The target is the RlpA-like protein double-psi beta-barrel domain-containing protein from Agaricomycetes.

Target sequence: MSSHFSHFTLQLIVPLAGLGACGIVNKDTDYIAAVSHLLFDNYPGYKGGNPNNNPMCGRKVTATYKGKSVTVALTDRCEGCAVTDLDFSPSAFNQLADFALGRLSGVTWVWN

Starting antibody Fv, numbered sequentially along each chain: VH: QVQLQESGAEVMKPGASVKISCKATGYDFTEYDMEWMKQRPGGGLEYIGEIYPGKGLTYYNEKFKGKATFTADTSSNTAYMQLSSLTSEDSAVYYCARVSSEDEYWGQGTTLTVSS VL: DIELTQSPATLSVTPGDSVSLSCRASQSVGDRLHWYQQKSHEPPRLLIKYANTLESGIPSRFSGSGSGTDFTLSINSVETEDFGMYFCGQKKSLPHTFGGGTKLEIK

A model of the two together, with the target as the first chain:
């Protein structure tokens, strides 16, 4: 996996009454994000089947936007995301910008 | 400026294979997804799948598994789609597109005609 | 697969008319619905992203609205350059899918 990405869009994760791909109940106040299906499905050591078993689940990343940073746990899979996108929870998004903006361009992130 | 130049029109016989190229300029080829689409006469668009050239990661629409194969050559900034076991149903215009959440850039299209 | 149904199939108008094009999804796509224009012998061009955000360089007479399952593309005062095909596309769920299109033609 590349450890450095230079073109991202951030979106809010819409919490569901159900579970994310990692089997964790996602909440707006958690510092969490979803990654693209391309990264999730091809994560080293993931053999397919139950997505809760993906070794990516719970792994941390740090995203940076205009000098601000947030560290989040990866808990979900995004089928609509480009490979470099992260879909943040509202609390995590608000560490980078006003969540009313909805989407940011020029975010970078690295694996912790 | 981003440009995608696809290979020229192809006329093929049933049962053959064809490889369509998409040469990218004006951006870092390894940092963006490349999607492939099919458009048959009558205008219908279908998403075939995508490749992330930086790592060779692929997704195929189930309808096209076994039909389409994506590769990329990062030394020439060129993405490829191979279509195998051609039939008349494969006659269409095929597009590559560089896609991000911010914008999309489409190639000019490659017309494929499969006839006996 | 999420099916997108566009209506009408053909819309015949005079330049200066205002029009609305419909796209209905078989299940919710949130705001991950995009609109494309395709003129004769050209590739599709992105017009509206995320239901309502105008792509850079697209005239302000185009606008989009809706969320979930029902979406509308509006063109205020159609110009002659606007005639052609219009598609909606969803990027919420795999495989990503497109509608069948609406042809906008001169009356």
């Amino acid at each position: 996996m590349s450890s450095h990405f230079s073109h991202f869009t951030l979106q809010l994760i819409v919490p569901l009454a159900g579970l994310g791909a990692c089997g964790i109940v996602n909440k707006d106040t958690d510092y969490i994000a979803a990654v693209s299906h391309l990264l999730f499905d091809n994560y080293p050591g993931y053999k397919g089947g139950n997505p809760n078993n993906n070794p990516m689940c719970g792994r941390k990343v740090t995203a940076t936007y205009k000098g601000k940073s947030v560290t989040v746990a990866l808990t979900d899979r995004c089928e609509g995301c480009a490979v470099t996108d992260l879909d943040f929870s509202p609390s995590a998004f608000n560490q980078l910008a006003d969540f009313a903006l909805g989407r940011l361009s020029g975010v970078t992130w690295v694996w912790n | 400026q981003v440009q995608l130049q696809e290979s020229g029109a192809e006329v093929m016989k049933p049962g053959a294979s064809v490889k369509i190229s998409c040469k990218a300029t004006g951006y870092d080829f390894t940092e963006y997804d490349m999607e492939w689409m099919k458009q048959r006469p009558g205008g219908g668009l279908e998403y075939i799948g995508e490749i992330y050239p930086g790592k060779g990661l692929t997704y195929y629409n189930e309808k096209f598994k076994g039909k389409a194969t994506f590769t990329a050559d990062t030394s020439s900034n060129t993405a490829y789609m191979q279509l195998s076991s051609l039939t008349s149903e494969d006659s269409a215009v095929y597009y590559c597109a560089r896609v991000s959440s911010e914008d999309e850039y489409w190639g000019q299209g490659t017309t494929l005609t499969v006839s006996s | 697969d999420i099916e997108l149904t566009q209506s009408p199939a053909t819309l015949s108008v005079t330049p200066g008319d205002s029009v609305s094009l419909s796209c209905r999804a078989s299940q919710s796509v949130g705001d991950r619905l995009h609109w494309y224009q395709q003129k004769s012998h050209e590739p599709p061009r992105l017009l509206i992203k995320y239901a309502n955000t105008l792509e850079s360089g697209i005239p302000s007479r185009f606008s989009g609205s809706g969320s979930g399952t029902d979406f509308t593309l509006s063109i205020n005062s159609v110009e002659t350059e606007d005639f052609g095909m219009y598609f909606c596309g969803q990027k919420k769920s795999l495989p990503h899918t497109f509608g069948g299109g609406t042809k906008l033609e001169i009356k």

All structures and binding outcomes here come from computation, not measurement.

Trial 1. Light-chain Tyr50 hydrogen-bonds to target Gln11 and rests against Arg103. What does Tyr50Lys do?

Result: Predicted binding is sharply reduced, and no reliable complex emerges. Lysine probably sacrifices ring packing while placing a positive charge beside target Arg103.

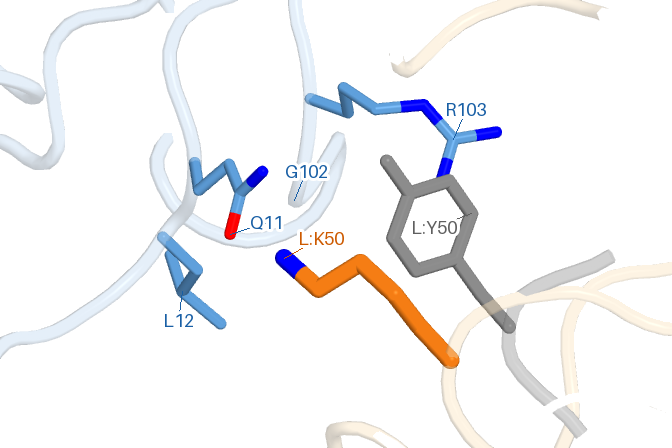
Light-chain Tyr50Lys near target Gln11 and Arg103, with the old side chain gray, the new one orange and target residues blue. Throughout, dashed lines are the polar contacts of just the one model drawn; some don't hold up in repeat predictions, and the text doesn't count them.

Trial 2. Heavy-chain Asp33 touches target Ala82 and hydrogen-bonds to Val83's backbone. Light-chain Arg32 hydrogen-bonds to target Gln11 and Gly80's backbone, and pairs with Asp87 near the like-charged Arg103. How do heavy-chain Asp33Tyr and light-chain Arg32Ser fare?

Result: The variant badly underperforms in silico, with no dependable pose. Crowding by tyrosine or the missing salt bridge could be responsible.

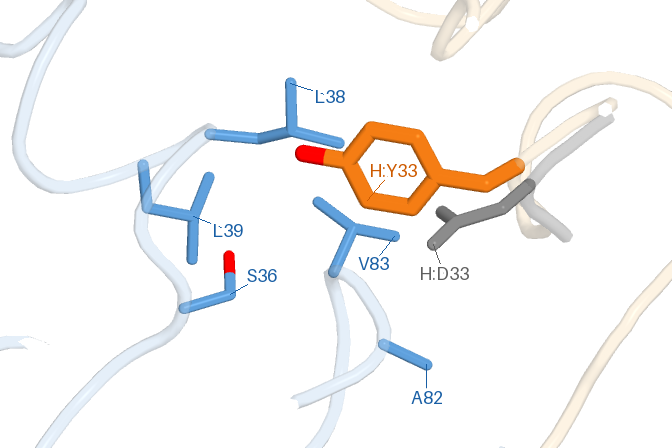
Heavy-chain Asp33Tyr, overlaid on the parent pose, near target Ala82 and Val83.

Trial 3. Heavy-chain Ser101 hydrogen-bonds to target Thr9 and Asp85, while light-chain Thr53 makes no steady contact. What follows from heavy-chain Ser101Arg with light-chain Thr53Asp?

Result: Predicted binding is improved, and both mutations enter the parent sequence. Arg101 forms salt bridges with target Asp85 and Asp87 and hydrogen-bonds to the Thr9 and Leu86 backbones. Asp53 pairs with target Arg103, which light-chain Asp31 releases. Charge matching is the likely benefit, though neither mutation is isolated.

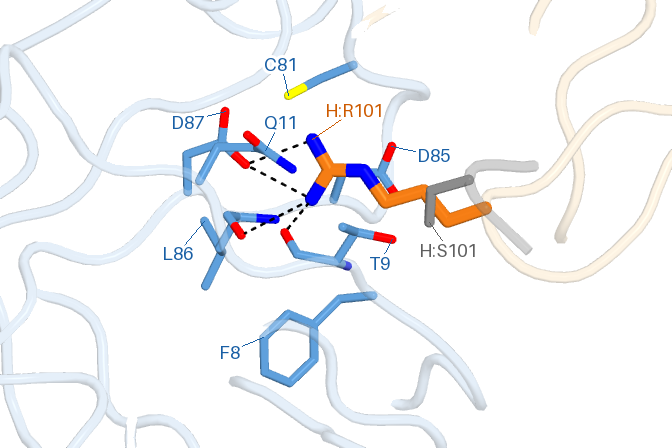
Heavy-chain Ser101Arg near target Thr9, Asp85, Leu86 and Asp87.

Trial 4. Heavy-chain Leu57 lies against target Leu38 and Asn42, and light-chain Asp31 now only grazes target Gln11. Are heavy-chain Leu57Arg and light-chain Asp31Ser expected to help?

Result: They are expected to hurt greatly, and the pose becomes uncertain. Arginine may suit the hydrophobic contact with target Leu38 poorly, although Ser31 could contribute.

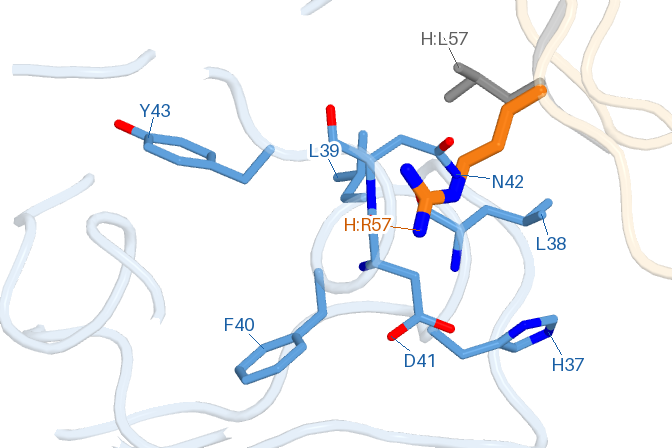
Heavy-chain Leu57Arg, overlaid on the parent pose, near target Leu38 and Asn42.

Trial 5. Heavy-chain Arg101 pairs with target Asp85 and Asp87. Light-chain Leu94 contacts target His37 and Glu79, also bonding to Glu79 through its own backbone. What do heavy-chain Arg101Ser and light-chain Leu94Arg do?

Result: The predicted effect is strongly negative, leaving no trustworthy pose. Serine cannot form arginine's salt bridges, but the starting design docks with it, so Arg94 may also be disruptive.

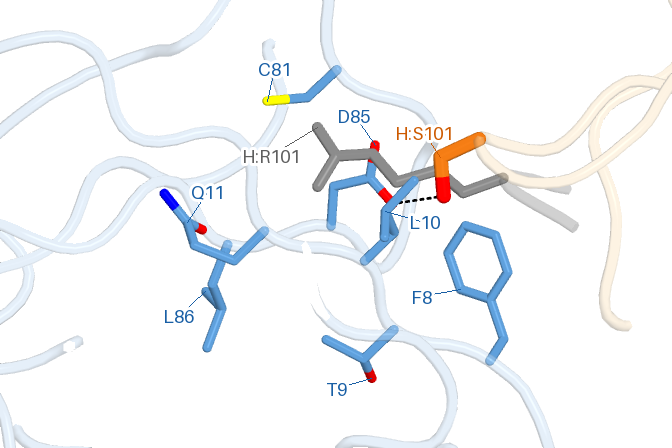
Heavy-chain Arg101Ser near target Thr9 and Asp85.

Trial 6. With those same contacts at stake, how do heavy-chain Arg101Leu and light-chain Leu94Glu compare with the parent sequence?

Result: Predicted affinity decreases. Leu101 touches target Thr9 and Arg103 but forms no salt bridges. Glu94 gains a hydrogen bond to target His37 and a salt bridge with Arg77, yet sits near the acidic Asp41 and Glu79. Lost pairing and new repulsion may outweigh the gains.

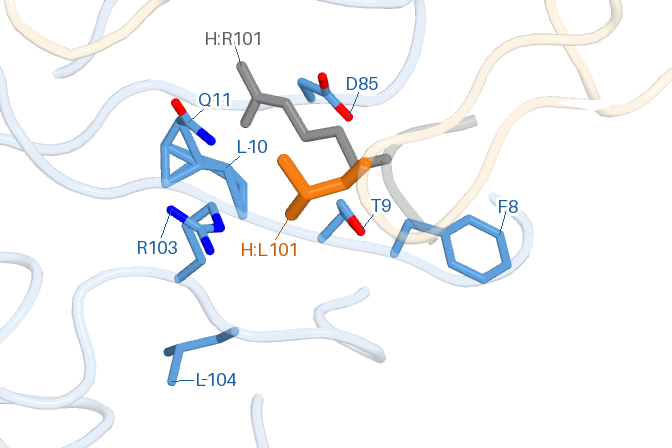
Heavy-chain Arg101Leu near target Thr9, Asp85 and Arg103.

Trial 7. Heavy-chain Glu102 touches target His7 and hydrogen-bonds to Ser105, while light-chain Leu94 meets target His37 and Glu79. What about heavy-chain Glu102Tyr with light-chain Leu94Thr?

Result: Predicted binding is greatly reduced, with no convincing arrangement of the complex. Tyrosine may fit poorly, or the shorter threonine may lose packing.

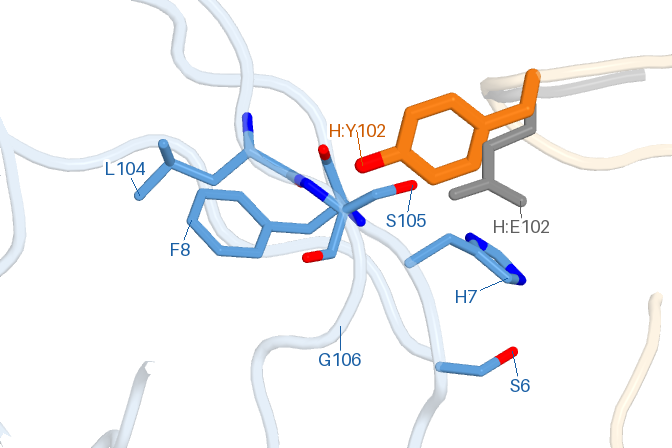
Heavy-chain Glu102Tyr, overlaid on the parent pose, near target His7 and Ser105.

Trial 8. Heavy-chain Glu102 bonds to target Ser105, and light-chain Arg32 to target Gln11 and Asp87. What happens with heavy-chain Glu102Gln and light-chain Arg32Gln?

Result: Predicted affinity decreases steeply. The pose shifts, Gln102 merely brushes target Ser105, and Gln32 hardly reaches target Gly80. Light-chain Asp53 also loses its salt bridge to target Arg103. One or both of the removed charges probably helps position the antibody.

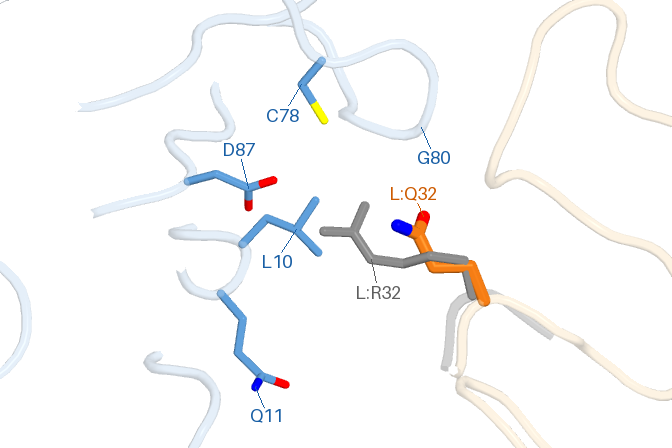
Light-chain Arg32Gln near target Gln11, Gly80 and Asp87.

Trial 9. Heavy-chain Glu50 sits against target Leu38. How does Glu50Ile perform?

Result: Predicted binding is essentially unchanged, and the parent sequence stays. Isoleucine only skims target His37 and Leu38, suggesting that the charge here is dispensable.

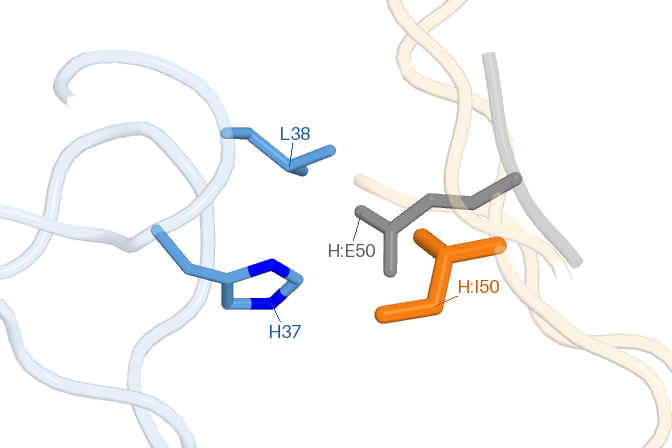
Heavy-chain Glu50Ile near target His37 and Leu38.

Trial 10. Light-chain Leu94 nestles against target His37 and Glu79. What does Leu94Gln do alone?

Result: It underperforms in silico by a wide margin. Glutamine keeps those contacts and adds hydrogen bonds to target His37 and Glu79's backbone, while heavy-chain Tyr32 loses its packing on target His7. The contacts do not readily explain so large a drop, though the site may prefer a nonpolar side chain.

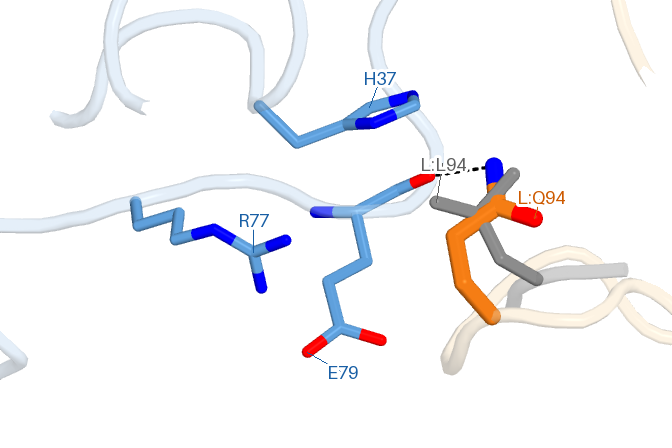
Light-chain Leu94Gln near target His37, Arg77 and Glu79.

Trial 11. Heavy-chain Asp33 bonds to target Val83's backbone, and heavy-chain Tyr59 leans on target His37. What is the effect of Asp33Ser with Tyr59Phe?

Result: The predicted effect is very negative. The pose moves and Ser33 scarcely contacts target Val83, while Phe59 still meets target His37. The lost backbone hydrogen bond is the likelier cause, though it is not isolated.

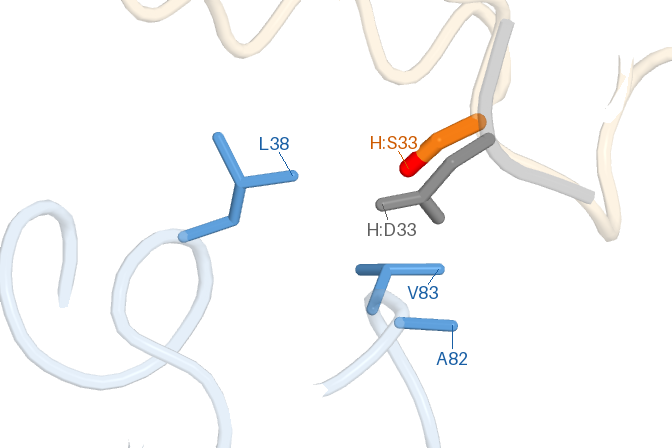
Heavy-chain Asp33Ser near target Ala82 and Val83.

Trial 12. Heavy-chain Arg101 engages target Asp85 and Asp87, and heavy-chain Glu102 engages target Ser105. How do Arg101Asn and Glu102Ser fare?

Result: Predicted binding is much reduced. Asn101 bonds to target Thr9's backbone but forms no salt bridges, and Ser102 makes only faint contact. Light-chain Arg32 also loses its hydrogen bond to target Gln11. Short, neutral side chains seem unable to replace this charged pair.

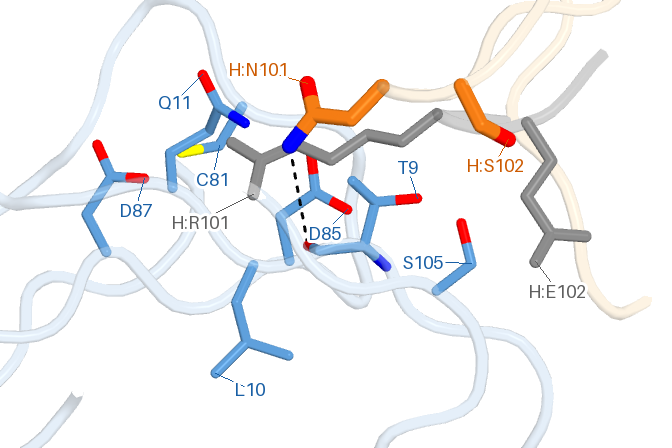
Heavy-chain Arg101Asn and Glu102Ser near target Thr9, Asp85, Asp87 and Ser105.

Trial 13. Heavy-chain Glu31 lightly touches target His4, Phe5 and Thr84, and light-chain Tyr50 rests on target Arg103. What comes of heavy-chain Glu31Arg with light-chain Tyr50Phe?

Result: The pair is expected to hurt. Arg31 hydrogen-bonds to target Ser6 and Phe50 keeps the ring contact, but light-chain Arg32 loses its bond to target Gln11. These contacts leave the cause unclear.

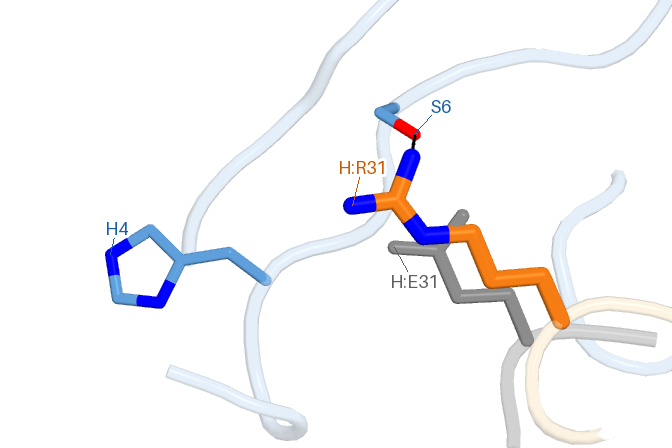
Heavy-chain Glu31Arg near target His4 and Ser6.

Trial 14. Heavy-chain Glu50 touches target Leu38, and heavy-chain Tyr52 touches target Val83. What do Glu50Trp and Tyr52Phe do?

Result: Predicted affinity decreases sharply, and no credible pose is found. Since isoleucine is tolerated at position 50, tryptophan's bulk is a more plausible problem than the lost charge, but Tyr52's hydroxyl may also matter.

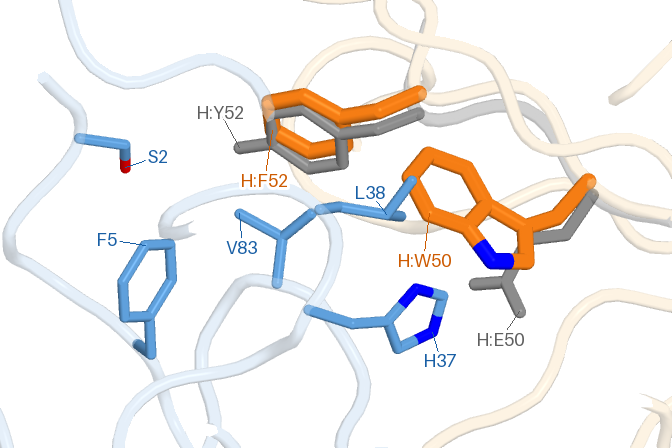
Heavy-chain Glu50Trp and Tyr52Phe, overlaid on the parent pose, near target Leu38 and Val83.

Trial 15. Light-chain Tyr50 contacts target Arg103, while light-chain Ser93 just grazes target Glu79. How does Tyr50Phe with Ser93Lys perform?

Result: It outperforms the parent sequence in silico, and both mutations are kept. Phe50 preserves the packing, and Lys93 forms a salt bridge with target Glu79, the probable source of the gain. Light-chain Arg32 again loses its bond to target Gln11, so that loss looks tolerable and suspicion in trial 13 shifts toward heavy-chain Glu31Arg.

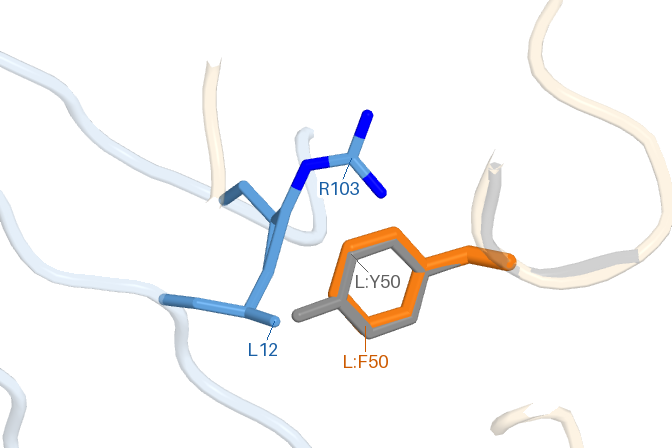
Light-chain Tyr50Phe near target Leu12 and Arg103, with the earlier binder overlaid on the new pose.

Trial 16. Heavy-chain Lys55 has no lasting target contact in the parent sequence. What does Lys55Leu do?

Result: Predicted affinity increases, and Leu55 joins the parent sequence. It only brushes target Ser2, Phe5 and Leu39, but heavy-chain Tyr52 gains packing against target Phe5 and Thr84. A nonpolar neighbor may help the loop settle onto this partly hydrophobic patch.

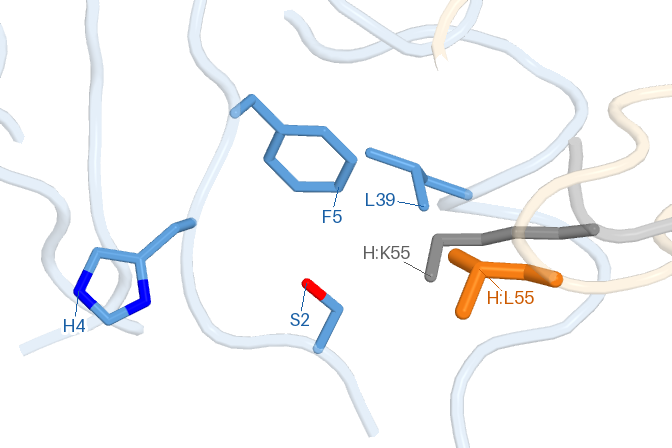
Heavy-chain Lys55Leu near target Ser2, Phe5 and Leu39.

Trial 17. Heavy-chain Glu50 abuts target Leu38, and heavy-chain Thr58 skims target Leu38 and Asn42. What follows from Glu50Asp with Thr58Pro?

Result: The predicted effect is negative. Asp50 trades its packing for a hydrogen bond to target His37, Pro58 remains peripheral, and heavy-chain Tyr52 loses contact with target Thr84. Proline may distort the loop, or aspartate may suit the site poorly.

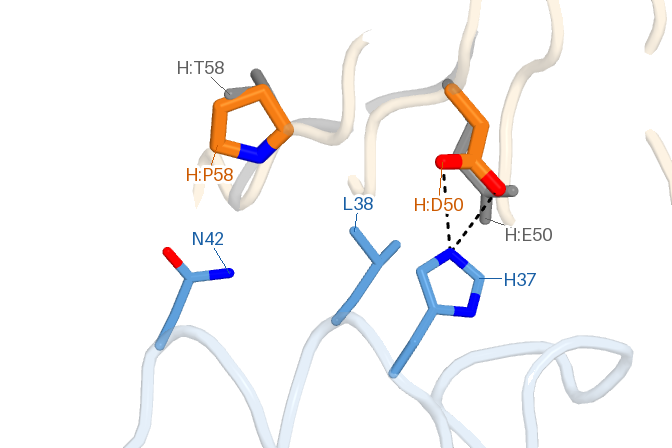
Heavy-chain Glu50Asp and Thr58Pro near target His37, Leu38 and Asn42.

The best design is the one from trial 16, with predicted binding far better than at the start and a confidently modelled interface. It carries heavy-chain Lys55Leu and Ser101Arg, and light-chain Tyr50Phe, Thr53Asp and Ser93Lys.

Final sequence: VH: QVQLQESGAEVMKPGASVKISCKATGYDFTEYDMEWMKQRPGGGLEYIGEIYPGLGLTYYNEKFKGKATFTADTSSNTAYMQLSSLTSEDSAVYYCARVSREDEYWGQGTTLTVSS VL: DIELTQSPATLSVTPGDSVSLSCRASQSVGDRLHWYQQKSHEPPRLLIKFANDLESGIPSRFSGSGSGTDFTLSINSVETEDFGMYFCGQKKKLPHTFGGGTKLEIK

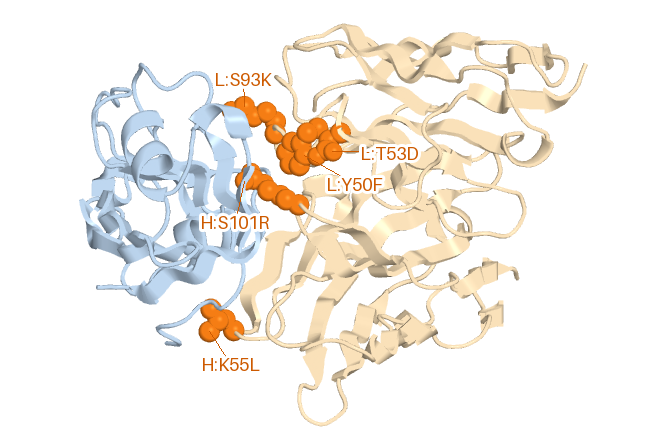
The final complex, with the target pale blue, the binder pale orange and side chains that differ from the start as orange spheres.

The predictions favor matched charges: heavy-chain Arg101 at target Asp85 and Asp87, light-chain Arg32 at target Asp87, light-chain Asp53 at target Arg103, and light-chain Lys93 at target Glu79. They also favor an aromatic ring at light-chain 50 against target Arg103, and leucines at light-chain 94 by target His37, heavy-chain 57 by target Leu38 and heavy-chain 55 by target Phe5. Heavy-chain Asp33, bonded to target Val83's backbone, and heavy-chain Glu102, beside target Ser105, appear worth keeping, though both are changed only alongside other mutations.

The clearest things to avoid are lysine at light-chain 50 and glutamine at light-chain 94. Paired mutations also caution against bulky residues at heavy-chain 33, 50 and 102, and against removing the arginines at heavy-chain 101 and light-chain 32. On this target, an added hydrogen bond does not by itself mean better predicted binding.